The target is a DNA-binding response regulator of the OmpR family from Paraburkholderia, with a receiver domain and a winged-helix domain. The site centers on a helix late in its sequence, where an exposed valine and phenylalanine sit among charged and polar neighbors.

Target sequence: MDIHVLVVEPDEGYRDNLRSYLQRQQITMSVLYGTKGLEQRLAREMPSLILMRHDTRDCNGIAALRSLRECGHAVPVIIVSESADVADKVLAFELGANDYLVDPFDPRELLARMRHALRCKIDLPDAPPKKARYEFDGFELDAIDNQLFKNGSRIPAPPLALAVLTVFAANRMRPLSRERILSQLDRNSQLHARSLDVIVFRLRKLLGLSPCGRQYIQTRYRDGYVFCPDDAFLSVGGVVAEATA

The starting design is a 68-residue minibinder: MTKEEKELAEFFLEMYLFLKEMLKQGFSEEEQIEFFKIRAKDKGLEGKFFPNIEEFVEFAKKLIEKEN

The two are predicted to dock like this:
């Protein structure tokens, strides 16, 4: 299993010690020196797990965790702190931490907790309400009549492919595992993960590239997909997009 | 088995199972070959273990017909 850990830690000595240990365990490590820019980093590259420092003076890892979960990120998070206070631990778990590790700790304990967190996924909030119609980059998806149009012209597509596209459109910019995508389809469907991968190939051919030259449906490392139309990146009137989510 | 032989065997099985699914969904042979080339490239097996993906697709189709 290839494990990539993002370590959010301001202290250089801690980062260096952790890097040495994780390298011997064949675990890839990347770093951020604080919680600033964390969401932008996750948009560029999603790690397998985040090891996040919480220091009440300088680094508010618990606030960053809350923000990540509110934005729908399910990536496992282990909070690292010098505080053994039960109130701090309870708050971290209530906000969606997978574990809370009190410093100093044994590196073998860290490995065990990381492996456990990688097996335990945080449940995301319920899927967004389904709409009768979705629009993106000149496409119009009629989810009631199961039809797809591009600039007013109908695009023929198999019903199952459009059902999957509807799941993506309802979850734009939200990474979804194969299992979660399948769970949002009609349970009379005889789809499994392999069927989904083939349907995604068909959808990529049907949709082509976005105006900016990107794939509409991007593969997540080792698990699932995310739907990223260009108009989801419009910042003008971003309040409207947030209000409809 | 060598590490490379194991990777190749696992890839062939995966591609065989994908081909069964693509036939069920009505993909053309051209689309089947395109899918397999993309998967081979993503796995770093392009040109190393797949000198002729078209022959693999033809062989796999015959095997699928015998199962039915």
């Amino acid at each position: 299993m290839d494990i990539h850990v993002l370590v959010v830690e301001p202290d250089e000595g801690y980062r260096d010690n952790l890097r040495s240990y994780l390298q011997r365990q064949q675990i890839t490590m990347s770093v951020l020196y604080g919680t600033k820019g964390l969401e932008q980093r996750l948009a560029r590259e999603m790690p397998s797990l985040i090891l996040m420092r919480h220091d009440t003076r300088d680094c508010n890892g618990i606030a960053a965790l809350r923000s990540l979960r509110e934005c729908g990120h399910a990536v496992p998070v282990i909070i690292v702190s010098e505080s053994a206070d039960v109130a701090d631990k309870v708050l971290a778990f209530e906000l969606g931490a997978n574990d809370y590790l009190v410093d100093p700790f044994d590196p073998r304990e860290l490995l065990a907790r990381m492996r456990h967190a990688l097996r335990c996924k945080i449940d995301l909030p319920d899927a967004p309400p389904k709409k009768a119609r979705y629009e993106f980059d000149g496409f119009e998806l009629d989810a009631i009549d199961n039809q797809l149009f591009k600039n007013g012209s109908r695009i023929p597509a198999p019903p199952l492919a459009l059902a999957v596209l509807t799941v993506f459109a309802a979850n734009r910019m939200r990474p979804l595992s194969r299992e979660r995508i399948l769970s949002q389809l009609d349970r009379n469907s005889q789809l499994h993960a392999r069927s989904l991968d083939v349907i995604v190939f068909r959808l990529r051919k049907l949709l082509g590239l976005s105006p900016c030259g990107r794939q509409y449906i991007q593969t997540r490392y080792r698990d699932g997909y995310v739907f990223c139309p260009d108009d989801a990146f419009l910042s003008v009137g971003g309040v409207v997009a947030e209000a409809t989510a | 088995m060598t590490k490379e032989e194991k990777e190749l065997a696992e890839f062939f099985l995966e591609m065989y199972l994908f081909l069964k699914e693509m036939l069920k969904q009505g993909f053309s042979e051209e689309e089947q070959i395109e899918f397999f080339k993309i998967r081979a490239k993503d796995k770093g097996l392009e040109g190393k273990f797949f000198p002729n993906i078209e022959e693999f697709v033809e062989f796999a189709k015959k095997l699928i017909e015998k199962e039915n």

The binder's first two helices and the loop between them face the target from Arg194 to Lys205. Each mutant is built on the best design so far, called the reference, and compared with it. All structures and effects come from computed predictions of the interface, with nothing measured.

The first mutant is p.Glu7Lys/p.Phe18Tyr, in helix 1. Binder Glu7 has no lasting contact, while Phe18 rests against target Arg194, Asp197 and Val198. Predicted affinity is improved, and this becomes the reference. Tyr18 keeps that packing and adds a hydrogen bond to target Asp197. A hydroxyl meeting a carboxylate is a plausible source of the gain, though Lys7, which touches nothing steadily, may also contribute.

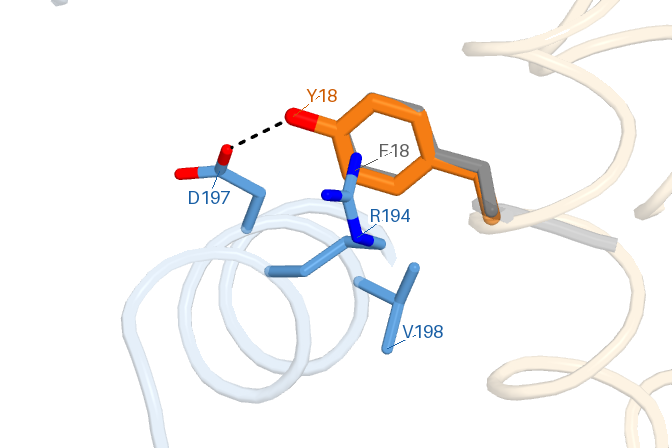
Binder p.Phe18Tyr, with the old side chain in gray, the new one in orange, and target Arg194, Asp197 and Val198 in blue. Dashes in these pictures mark polar contacts in a single prediction; a bond that most other predictions lack is treated as absent in the text.

In p.Phe27Leu/p.Asp42Ala, the binder's loop residue Phe27 starts against target Val198, Phe201 and Arg202, and Asp42 in helix 2 has no regular partner. The target is predicted to find this mutant a tighter partner, so both replacements stay. Leu27 reaches the same residues, binder Gln25 now meets target Val198, and binder Met22 leaves target Phe201. The smaller leucine may let its neighbors settle better, but its effect is not separated from that of Ala42.

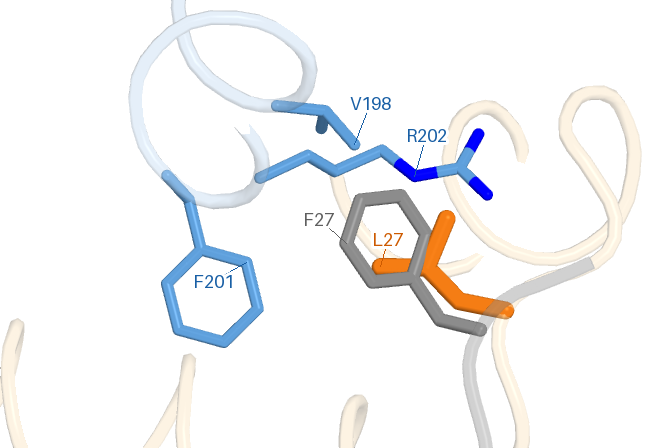
Binder p.Phe27Leu beside target Val198, Phe201 and Arg202.

With p.Lys6Arg/p.Glu14Asp, the binder changes at two helix 1 positions that lack steady contacts. Its computed affinity rises, and the pair is carried forward. Asp14 forms a salt bridge with target Arg194, while Arg6 stays unengaged. Binder Ile38 shifts from target Phe201 to Glu94, and binder Ala42 gains a backbone hydrogen bond with target Arg66. The shorter acid may place its charge better, although the other changes could share the credit.

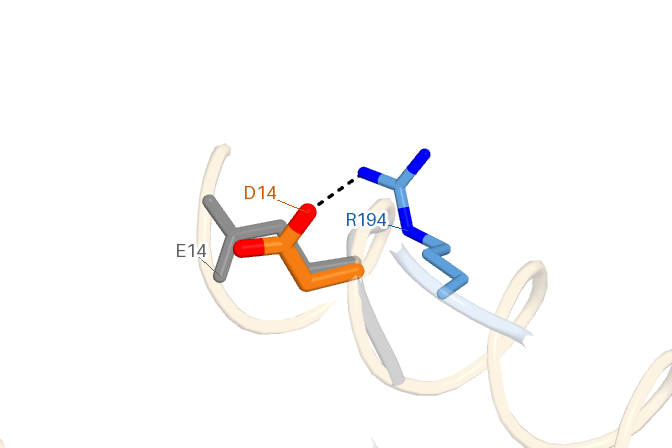
Binder p.Glu14Asp near target Arg194, with the old binder laid onto the new pose.

Next, p.Tyr18Phe/p.Leu27Phe restores two original residues. Binder Tyr18 lies against target Arg194, Asp197 and Val198, and Leu27 against target Val198, Phe201 and Arg202. Once the replacements are made, the modelled interaction is undermined, and the reference stands. Both rings keep those neighbors, but the hydrogen bond to target Asp197 disappears. Binder Gln25 leaves target Val198, and Met22 returns to target Phe201. This supports tyrosine and leucine as a pair without showing which matters more.

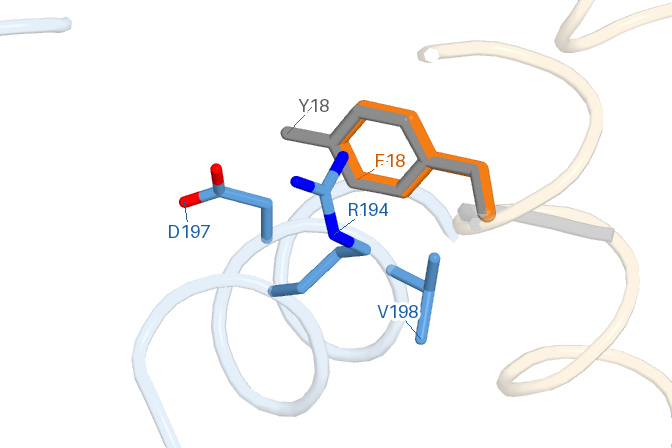
Binder p.Tyr18Phe with target Arg194, Asp197 and Val198.

The mutant p.Leu17Glu/p.Met22Glu puts acids in helix 1, where binder Leu17 leans on target Arg194 and Met22 on target Val198. It underperforms the reference by a wide predicted margin and is dropped. No reliable binding arrangement emerges, so its contacts cannot be read. A likely cost is replacing hydrophobic packing with charges that are hard to bury.

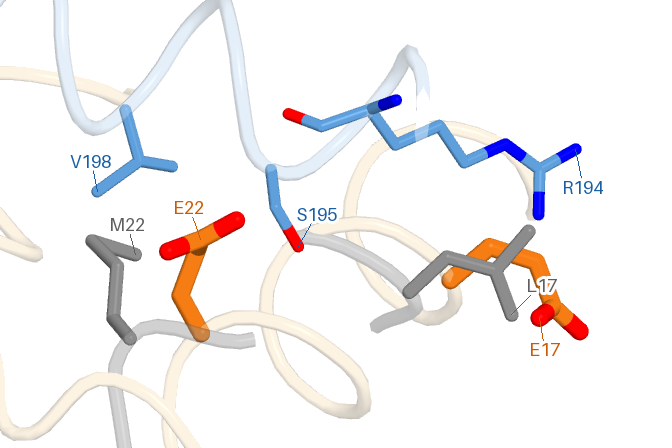
Binder p.Leu17Glu/p.Met22Glu near target Arg194, Ser195 and Val198.

In helix 3, p.Phe50Gly removes a binder ring that has no persistent contact with the target. Predicted affinity is improved, making this the new reference. Gly50 has no partner either, and the backbone hydrogen bond between binder Ala42 and target Arg66 is lost. The contacts do not explain the gain.

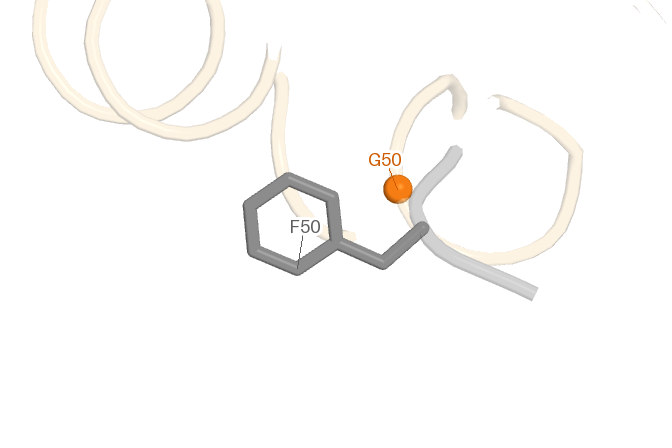
Binder p.Phe50Gly, with no target residue close enough to draw.

Back in helix 1, p.Leu17Asp/p.Glu21Tyr replaces the leucine touching target Arg194 and a glutamate that hydrogen-bonds to target Ser195 and lies against Ser195 and Val198. The target is expected to find this a far looser partner, and it is set aside. Asp17 makes a salt bridge with target Arg194, and Tyr21 meets target His192, Arg194 and Ser195. However, the hydrogen bond is gone, and binder positions 18 and 21 both lose target Val198. The new salt bridge apparently cannot compensate.

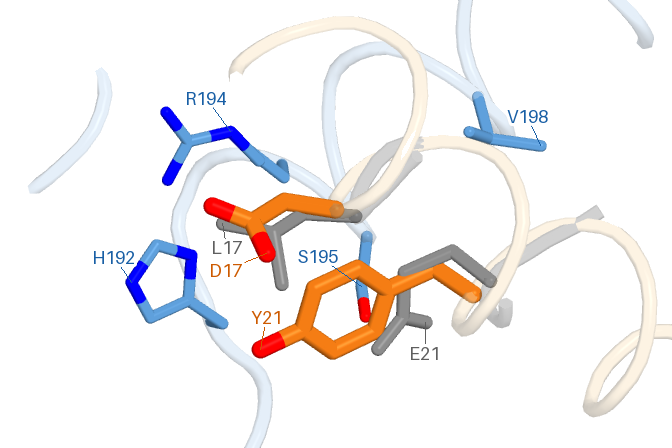
Binder p.Leu17Asp/p.Glu21Tyr with target His192, Arg194, Ser195 and Val198.

Through p.Arg39Ala/p.Glu46Leu, the binder gives up two charges: Arg39 in helix 2 only grazes target Asp197, and Glu46 in helix 3 has no steady contact. Computed affinity falls sharply, so neither replacement is kept. The mutant cannot be placed on the target with confidence. These residues might support the binder's fold or charge balance, but their sparse contacts do not account for the loss.

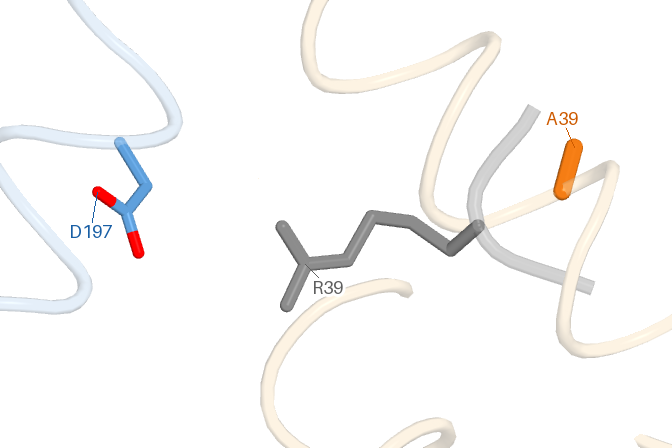
Binder p.Arg39Ala near target Asp197, with the mutant laid onto the earlier design's pose.

The pair p.Gln25Met/p.Leu27Phe alters the end of helix 1 and the loop. Binder Gln25 hydrogen-bonds to the backbone of target Ser195, touches Val198 and has a backbone hydrogen bond with Arg202, while binder Leu27 covers target Val198, Phe201 and Arg202. With both replaced, the predicted interaction weakens, and the reference is retained. Met25 lies against target Ser195, Val198 and Ile199 without those hydrogen bonds, and Phe27 keeps the loop's partners. Binder Glu21 gains target His192, and Met22 regains target Phe201. The lost polar bonds, the bulkier ring or both may be responsible.

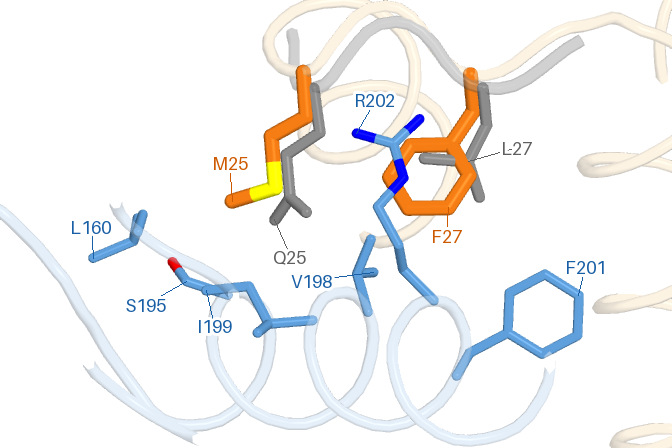
Binder p.Gln25Met/p.Leu27Phe among target Leu160, Ser195, Val198, Ile199, Phe201 and Arg202.

The single replacement p.Tyr18Asp removes the binder ring that spans target Arg194, Asp197 and Val198. In the prediction, this mutant greatly underperforms the reference and is discarded. Asp18 touches target Arg194 and forms a salt bridge with it, and binder Gln25 picks up target Ile199, but the ring's other contacts vanish. Aspartate is probably too short to fill the space, and it may also repel target Asp197.

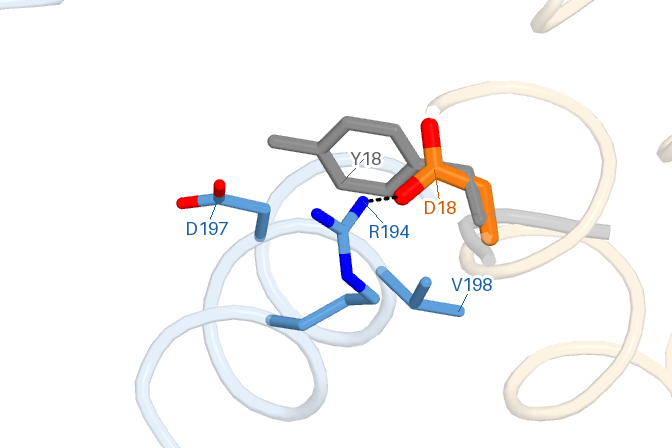
Binder p.Tyr18Asp beside target Arg194, Asp197 and Val198.

With p.Tyr18Val, a small hydrophobic side chain takes the place of the same ring and its hydrogen bond to target Asp197. Predicted affinity is severely compromised, so tyrosine stays. Val18 reaches only target Arg194, although binder Arg39 now forms a salt bridge with target Asp197. Since an uncharged replacement also fares poorly, reach and shape seem to matter here.

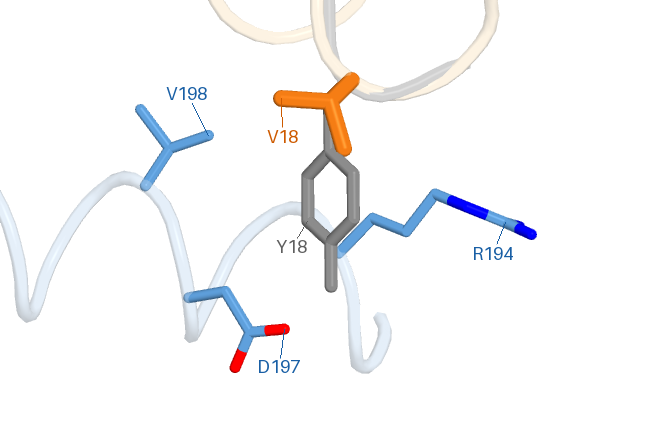
Binder p.Tyr18Val beside target Arg194, Asp197 and Val198.

The mutant p.Lys24Tyr/p.Lys41Tyr exchanges two binder lysines. Lys24 in helix 1 has no regular partner, while Lys41 in helix 2 touches target Leu91 and makes a backbone hydrogen bond with target Arg66. The target is predicted to find this a looser partner, and it is not kept. Tyr24 stays unengaged, Tyr41 retains the lysine's contacts and adds target Ile62 and Leu95, and binder Glu46 gains a salt bridge with target Arg66. These added contacts leave the decline unexplained.

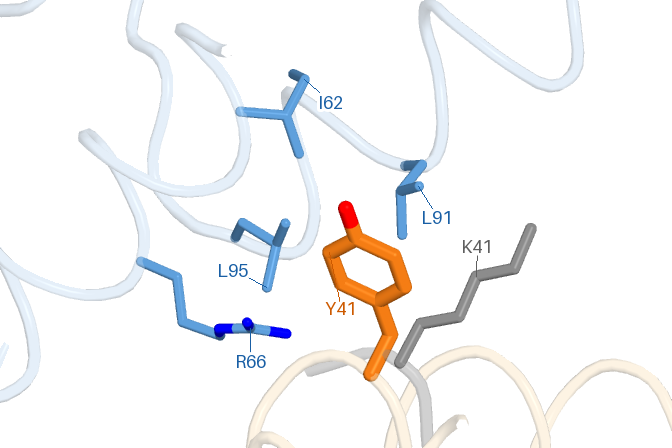
Binder p.Lys41Tyr with target Ile62, Arg66, Leu91 and Leu95.

Through p.Glu21Gln, the binder loses the charge on the side chain that hydrogen-bonds to target Ser195 and touches Val198. Its modelled affinity falls, and glutamate remains. Gln21 hydrogen-bonds to target His192 instead and lies against His192, Arg194 and Ser195. As in the mutant carrying Tyr21, binder positions 18 and 21 both lose target Val198, suggesting that glutamate helps seat helix 1 over that valine.

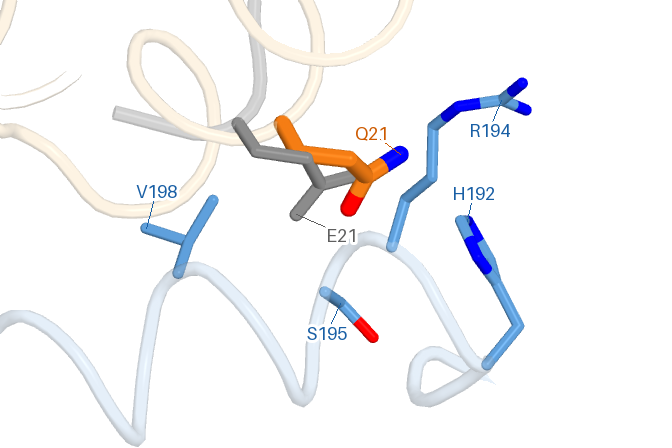
Binder p.Glu21Gln with target His192, Arg194, Ser195 and Val198.

In p.Tyr18Ala/p.Leu27Phe, the replacements fall on the binder tyrosine bonded to target Asp197 and the loop leucine against target Val198, Phe201 and Arg202. Once they are made, the computed interaction is badly undermined, and the reference holds. Ala18 only brushes target Val198, while Phe27 keeps the loop's contacts. Binder Gln25 trades its Ser195 bond and Val198 contact on the target for Ile199, and binder Asp14 and Met22 add packing with target Arg194 and Phe201, respectively. Losing the tyrosine ring probably dominates, given the single replacements there.

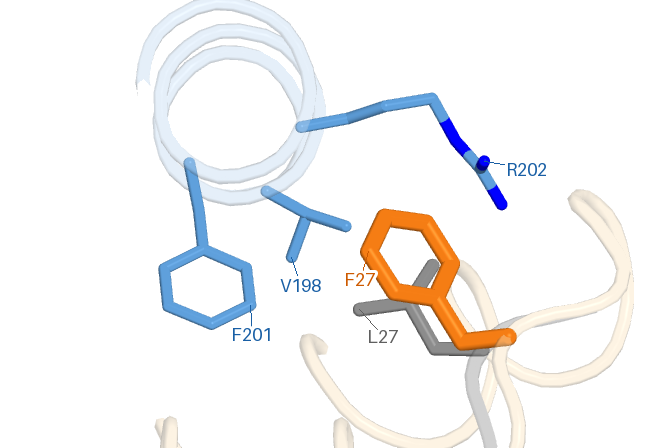
Binder p.Leu27Phe against target Val198, Phe201 and Arg202.

The mutant p.Tyr18Asp/p.Gly50Phe replaces the ring lying on target Arg194, Asp197 and Val198, along with the unengaged glycine in helix 3. It is predicted to perform far below the reference and is rejected. Asp18 again holds only target Arg194, with a salt bridge. Binder Asp14 adds a backbone hydrogen bond with that arginine, Ala42 meets target Leu95, and Phe50 finds no partner. Restoring phenylalanine does not appear to offset the missing tyrosine.

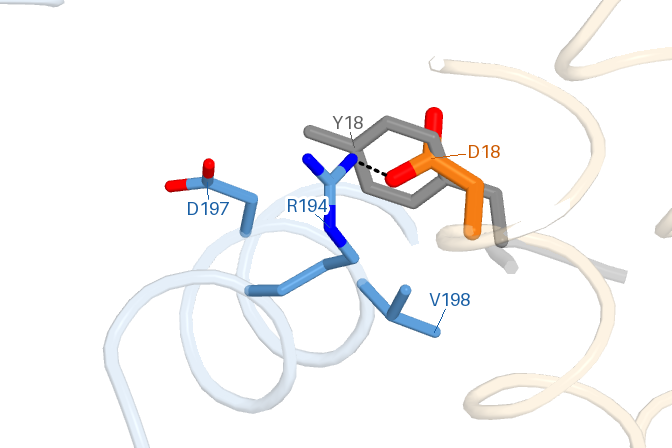
Binder p.Tyr18Asp with target Arg194, Asp197 and Val198.

The replacement p.Lys24His changes a helix 1 residue with no lasting target contact. Predicted affinity is essentially unaltered, and the reference keeps its lysine. His24 makes no steady contact either, consistent with a position outside the working interface.

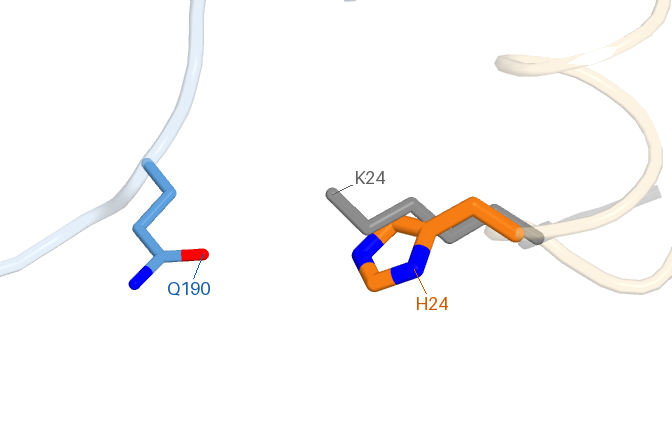
Binder p.Lys24His near target Gln190.

The best design overall carries p.Lys6Arg/p.Glu7Lys/p.Glu14Asp/p.Phe18Tyr/p.Phe27Leu/p.Asp42Ala/p.Phe50Gly. It is predicted to be far better than the start, with a confidently modelled interface.

Final sequence: MTKEERKLAEFFLDMYLYLKEMLKQGLSEEEQIEFFKIRAKAKGLEGKFGPNIEEFVEFAKKLIEKEN

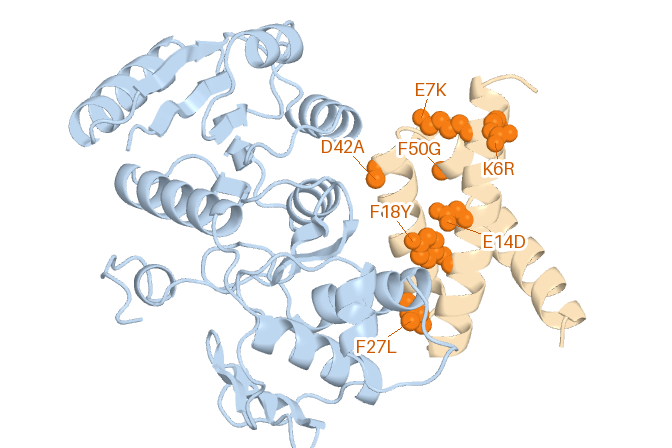
The whole final complex, with the target in pale blue, the binder in pale orange, and side chains that differ from the start as orange spheres.

For this target, the predictions favor a binder that covers Val198 and Phe201 with hydrophobic side chains and pairs with the polar residues around them. The clearest preference is a large aromatic ring at binder position 18, ideally a tyrosine that can hydrogen-bond to target Asp197. Glutamate is favored at position 21, facing target Ser195. With less direct support, because they were changed alongside other residues, the favored set includes binder Asp14 and Leu17 at target Arg194, and binder Met22, Gln25 and Leu27 around target Val198.

Helix 2 completes the modelled interface. Binder Glu34, Phe35 and Ile38 all touch target Phe201 in the final model, Glu34 pairs with target Lys205, and Ile38 and Lys41 extend to the target's patch of Arg66, Leu91 and Glu94. Away from the interface, glycine is favored at binder position 50 for reasons the contacts do not reveal.

The predictions disfavor small or acidic side chains at binder position 18 and glutamine at 21. They also disfavor the combinations that put acids at 17 or 22, phenylalanine back at 27, tyrosines at 24 and 41, or nonpolar residues at 39 and 46. Above all, they favor keeping the fit around target Val198 over trading it for an extra salt bridge.